# Designing a minibinder for a Leptospiraceae bacterium TIGR00725 family protein

Target sequence: MSETGSIPQTFVTLIGSSAPEPDAVQAAEELGALIASSGLGLVTGGRGGVMEAVARTHSEAGGLSIGLLPGTDNQEANPHSSIRLPTGLGHMRNLPNVLAGAGVIVVGGGPGTLSELAFALIYSRPVLMLSYLAGVSAIQAQTLEAISPGACVHYIQSRPELAHEFLVWQKTLRV

Starting binder: DDDDDDDDDKERKKAAFKKILFIILKVGQDYGIIDGSEEELEKYAKKFRKIANKNGSINLSDKELAKILKDVFKELN

All structures and binding effects described here come from computation rather than measurement.

## F17L and N55T

Problem: How do F17L and N55T compare with the reference, the best design so far?

Solution: This design is predicted to bind much worse than the starting binder. Leu17 packs against target Leu85, which Phe17 only grazes, but Thr55 trades Asn55's hydrogen bond to the target's Thr72 backbone for contact with Asn74. Binder Ile24 and Phe48 also lose packing.

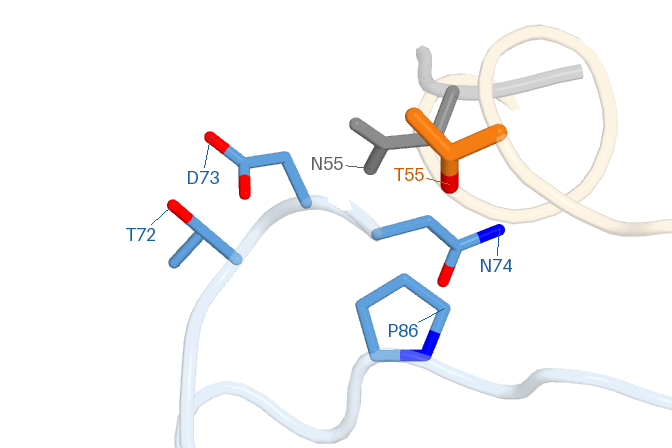
N55T beside target Thr72, Asp73, Asn74 and Pro86, with the old side chain gray, the new one orange and the target blue. Each close-up shows one of several predicted models, with close polar atoms joined by dashes; only those that persist from model to model count as bonds in the text.

## D8A and Y31F

Problem: What happens when D8A removes a charge and Y31F a hydroxyl?

Solution: The pair is computed to be unfavorable. Ala8 lets go of target Thr4 and Gly5. Phe31 meets target Leu95 but cannot keep Tyr31's hydrogen bond to target Tyr123, a plausible cost.

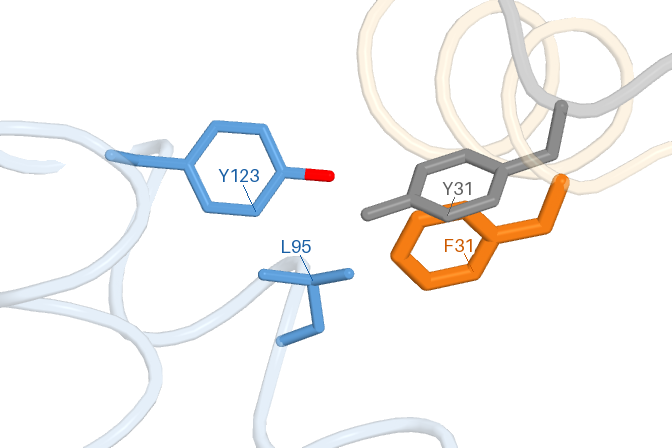
Y31F with target Leu95 and Tyr123.

## A16L and N55T

Problem: How does A16L fare alongside N55T?

Solution: A much weaker binder is expected. Leu16 keeps target Ile66 and exchanges Ile83 for Phe11, while Thr55 loses the bond to target Thr72. The binder shifts, perhaps because leucine crowds a spot that fits alanine.

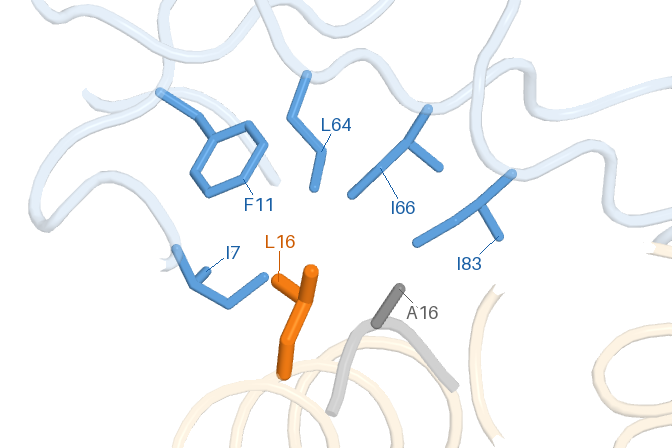
A16L among target Phe11, Ile66 and Ile83.

## K19Y and I23F

Problem: What do the aromatic rings of K19Y and I23F bring?

Solution: Predicted binding is about unchanged, so the reference stays. Like lysine, Tyr19 contacts target Phe11 and hydrogen-bonds to the Ala100 backbone. Phe23 keeps target Leu99 and Ala100 but loses Pro96.

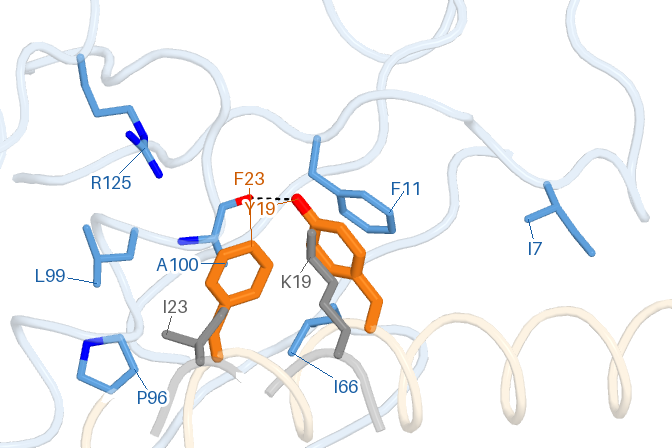
K19Y and I23F near target Phe11, Pro96, Leu99 and Ala100.

## R12L and K19A

Problem: What follows when R12L and K19A remove two positive charges?

Solution: The design is predicted to bind far worse and cannot be placed reliably. In the reference, Arg12 lies along target Gly5, Ser6, Ile7 and Leu64. Leucine is shorter, and Ala19 lacks a side chain that could bond to target Ala100, so either mutation may contribute.

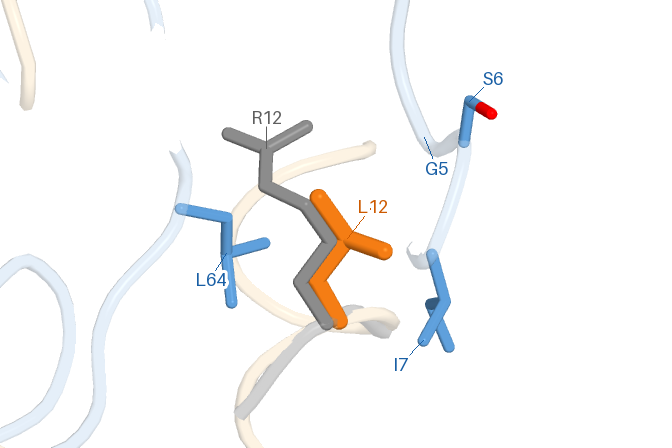
R12L with target Gly5, Ser6, Ile7 and Leu64.

## I20L and S57T

Problem: How much do the conservative mutations I20L and S57T matter?

Solution: They are computed to be strongly unfavorable, leaving the binding position uncertain. The reference's Ile20 rests on target Leu68 and Leu85, and its Ser57 hydrogen-bonds to target Asn74 and the Arg84 backbone. Altered branching could disturb either fit.

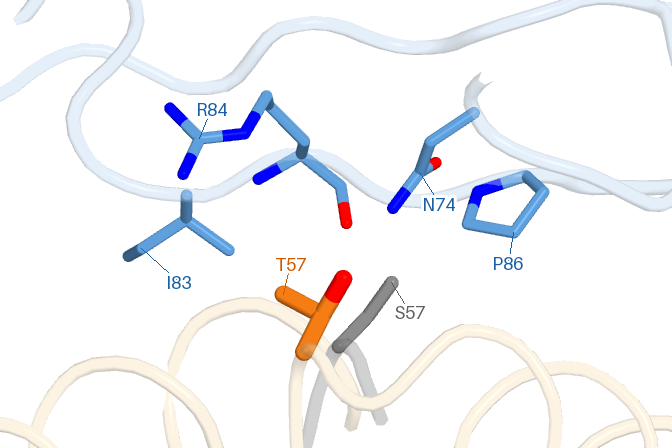
S57T, overlaid on the reference's pose, near target Asn74 and Arg84.

## E11Y and F17M

Problem: What do E11Y and F17M do at the interface's edge?

Solution: Expect a much weaker binder. Both positions only brush the target, before and after. The binder nevertheless shifts, and its Ile24 leaves target Leu89 and Pro96. The mutated residues' contacts do not explain why.

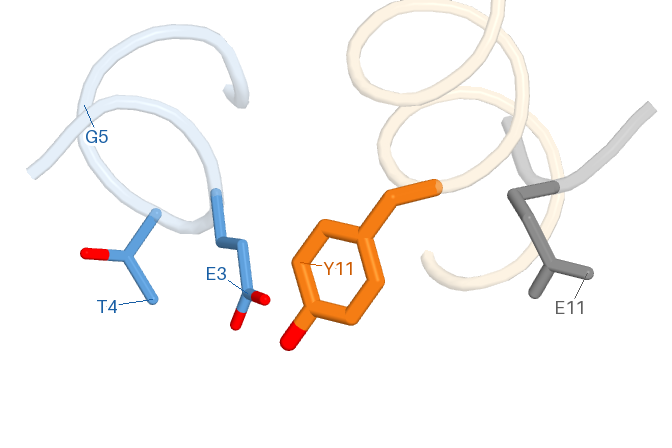
E11Y near target Glu3, Thr4 and Gly5.

## I51L and N55T

Problem: How does N55T behave when paired with I51L?

Solution: This design is predicted to bind better and becomes the reference. Leu51 keeps target Thr72 and Pro86 but releases Thr87. Thr55 now nestles against target Asn74, Arg84 and Pro86, hydrogen-bonding to the Arg84 backbone instead of Thr72. Binder Tyr44 gains a bond to the target's Thr87 backbone.

Threonine offers both a hydroxyl for bonding and a methyl for packing. Its poorer earlier results suggest that the accompanying mutation matters.

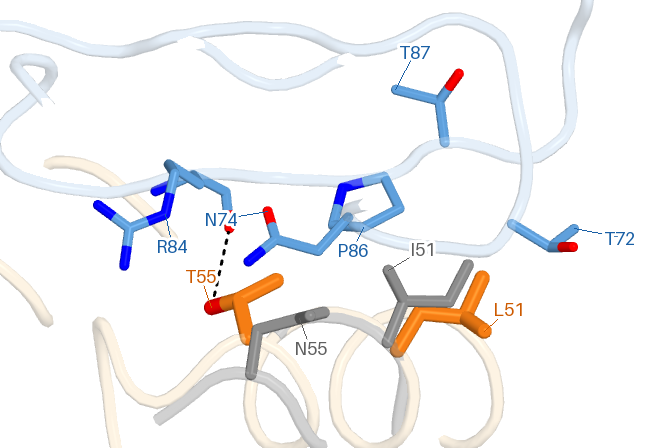
I51L and N55T near target Thr72, Asn74, Arg84 and Pro86, with the earlier binder overlaid on this design's pose.

## K19Y and G28L

Problem: What does K19Y do in company with G28L?

Solution: The combination is computed to be favorable, so both mutations join I51L and N55T in the reference. Tyr19 preserves lysine's contacts with target Phe11 and Ala100, including the hydrogen bond. Leu28 lightly touches target Leu89 and Met92, where glycine makes no lasting contact.

Binder Phe17 and Val27 gain packing, while Arg12, Ala15 and Ile23 lose some. Leucine may also steady the helix, but neither mutation can be credited alone.

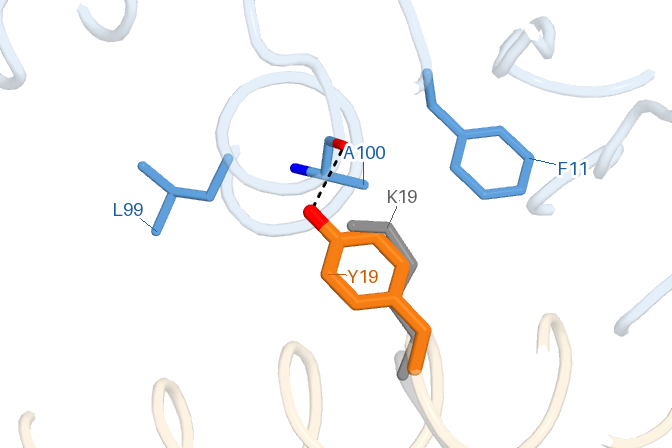
K19Y with target Phe11, Leu99 and Ala100.

## T55L and S57L

Problem: What happens when T55L and S57L replace hydroxyl groups with hydrocarbon?

Solution: Binding is predicted to be far worse. Both leucines still touch the target, but both hydrogen bonds to its Arg84 backbone disappear. This exposed backbone probably needs polar partners.

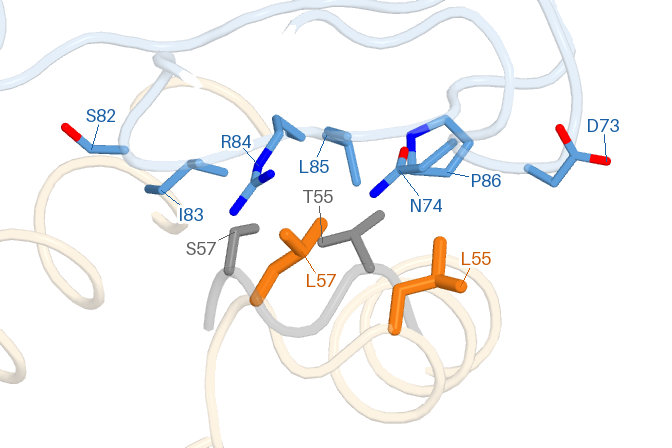
T55L and S57L near target Asp73, Asn74, Arg84 and Pro86.

## A16V and V27L

Problem: How does the interface respond to the extra bulk of A16V and V27L?

Solution: The result is expected to be a much weaker binder. Val16 adds target Ile7 and Ile83 to Ile66, and Leu27 swaps target Pro96 for Leu99. The binder shifts, as in the A16L design, again suggesting little room at position 16.

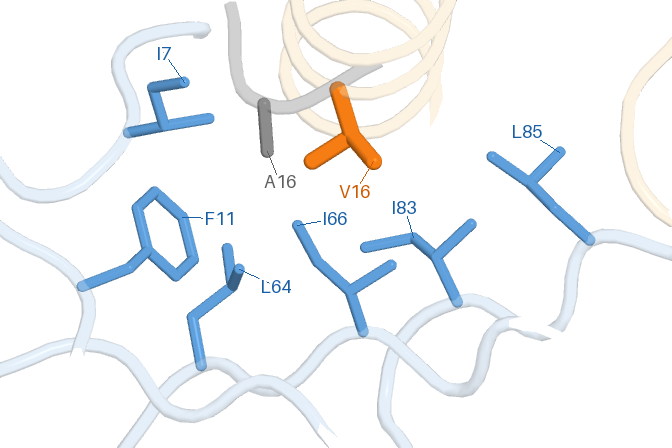
A16V among target Ile7, Ile66 and Ile83.

## I24W and Y31Q

Problem: What comes of adding a ring with I24W and removing one with Y31Q?

Solution: These mutations are computed to be highly unfavorable. Trp24 presses on target Thr87 and Leu89, which isoleucine only skims. Gln31 loses the packing on target Leu95 and the bond to Tyr123, so polarity alone seems insufficient here.

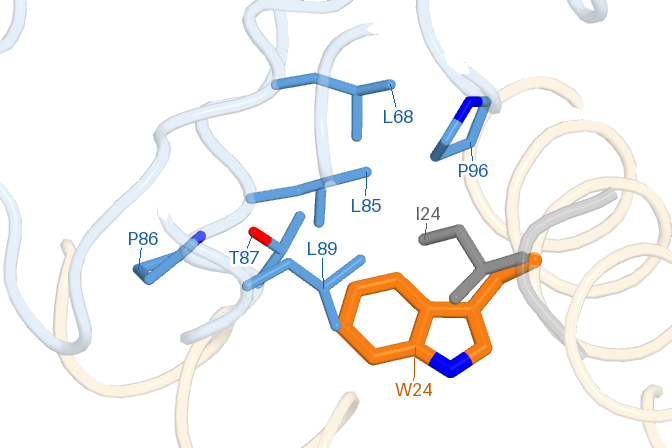
I24W near target Leu85, Thr87, Leu89 and Pro96.

## I20L and L51F

Problem: How do the hydrophobic swaps I20L and L51F compare with the reference?

Solution: The design is predicted to bind worse. Leu20 retains target Ile66, Leu68 and Leu85, and Phe51 adds target Thr87. Binder Ile58 loses target Ile83, but the contacts offer no clear explanation.

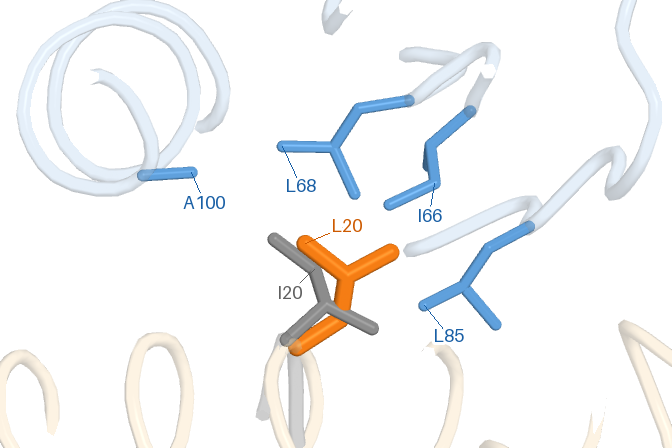
I20L with target Ile66, Leu68 and Leu85.

## K13Y and V27E

Problem: What is the effect of K13Y together with V27E?

Solution: A far weaker binder is expected. Tyr13 exchanges target Ser82 for Leu85. Glu27 leaves target Pro96 and hydrogen-bonds to Tyr123, while binder Tyr31 loses that bond and the pose shifts. A charge beside target Leu95 is probably costly.

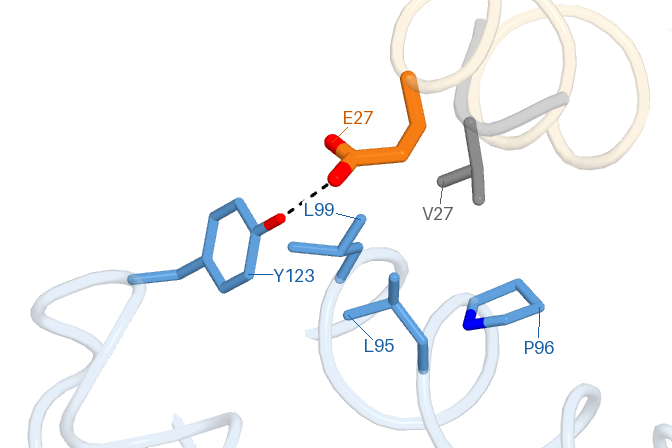
V27E near target Leu95, Pro96 and Tyr123.

## K13M and I20F

Problem: What changes with K13M and I20F?

Solution: The computed effect is unfavorable. Met13 loses target Ser82. Phe20 reaches target Phe11, Val43 and Ala100 but abandons Leu85, and binder Ala16 and Phe17 lose packing. The ring may gain its contacts at its neighbors' expense.

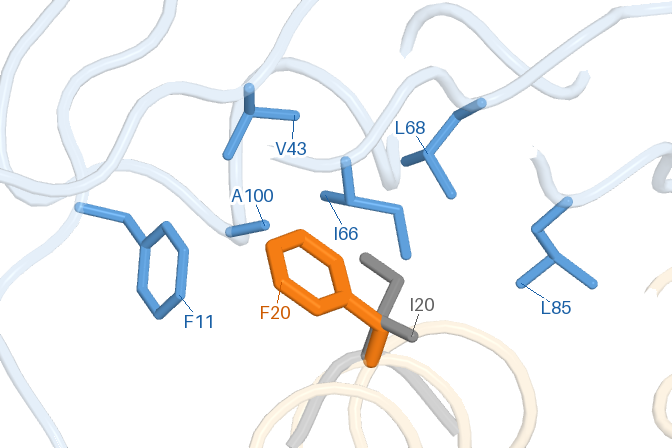
I20F among target Phe11, Val43, Ile66, Leu68 and Ala100.

## F17V and I58G

Problem: How do the smaller residues of F17V and I58G perform?

Solution: They are predicted to make binding much worse. Val17 contacts target Ile83 instead of Leu85, and Gly58 loses Ile58's hold on Ile83. Binder Ile20 also leaves Leu85, so this hydrophobic strand probably loses useful cover.

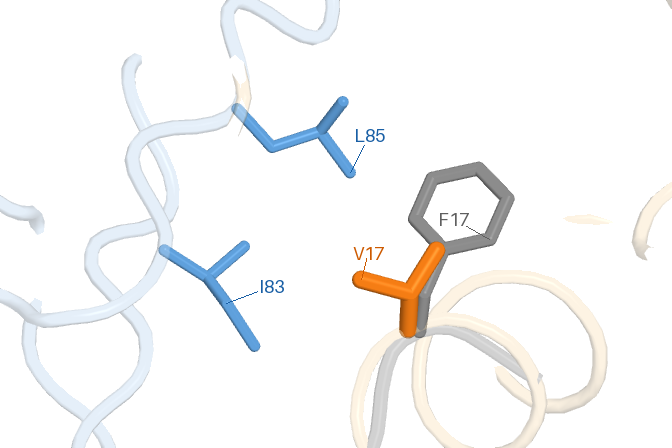
F17V with target Ile83 and Leu85.

## What the target wants from a binder

The best design carries K19Y, G28L, I51L and N55T. It has a confidently modelled interface and is predicted to bind far better than the starting binder.

Final binder: DDDDDDDDDKERKKAAFKYILFIILKVLQDYGIIDGSEEELEKYAKKFRKLANKTGSINLSDKELAKILKDVFKELN

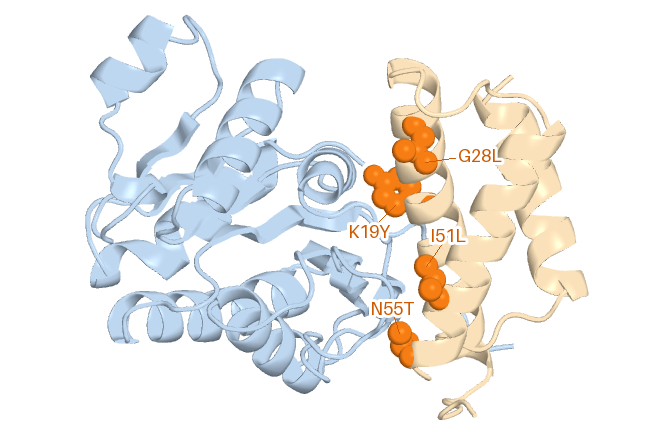
The final complex, with the target pale blue, the binder pale orange and the mutated side chains as orange spheres.

Because mutations come in pairs, preferences at single positions are inferences.

Along the binder's first helix, the predictions favor closely fitted hydrophobic side chains: small Ala16 against target Ile66, Phe17 on Leu85, and branched Ile20 across Ile66, Leu68 and Leu85. Binder Ile23 and Val27 cover target Leu95, Pro96 and Leu99. Tyrosines combine packing with hydrogen bonding, Tyr19 at target Phe11 and Ala100, and Tyr31 at target Leu95 and Tyr123.

In the second helix and following loop, they favor hydrophobic Phe48, Leu51 and Ile58 along target Ile83 to Thr87, with the small hydroxyl residues Thr55 and Ser57 bonding to the target's Arg84 backbone.

The predictions argue against enlarging binder positions 16 or 20, charging 27, shrinking 17 and 58, or removing hydrogen-bonding groups at 19, 31, 55 and 57. Extra contacts alone do not reliably improve predicted binding.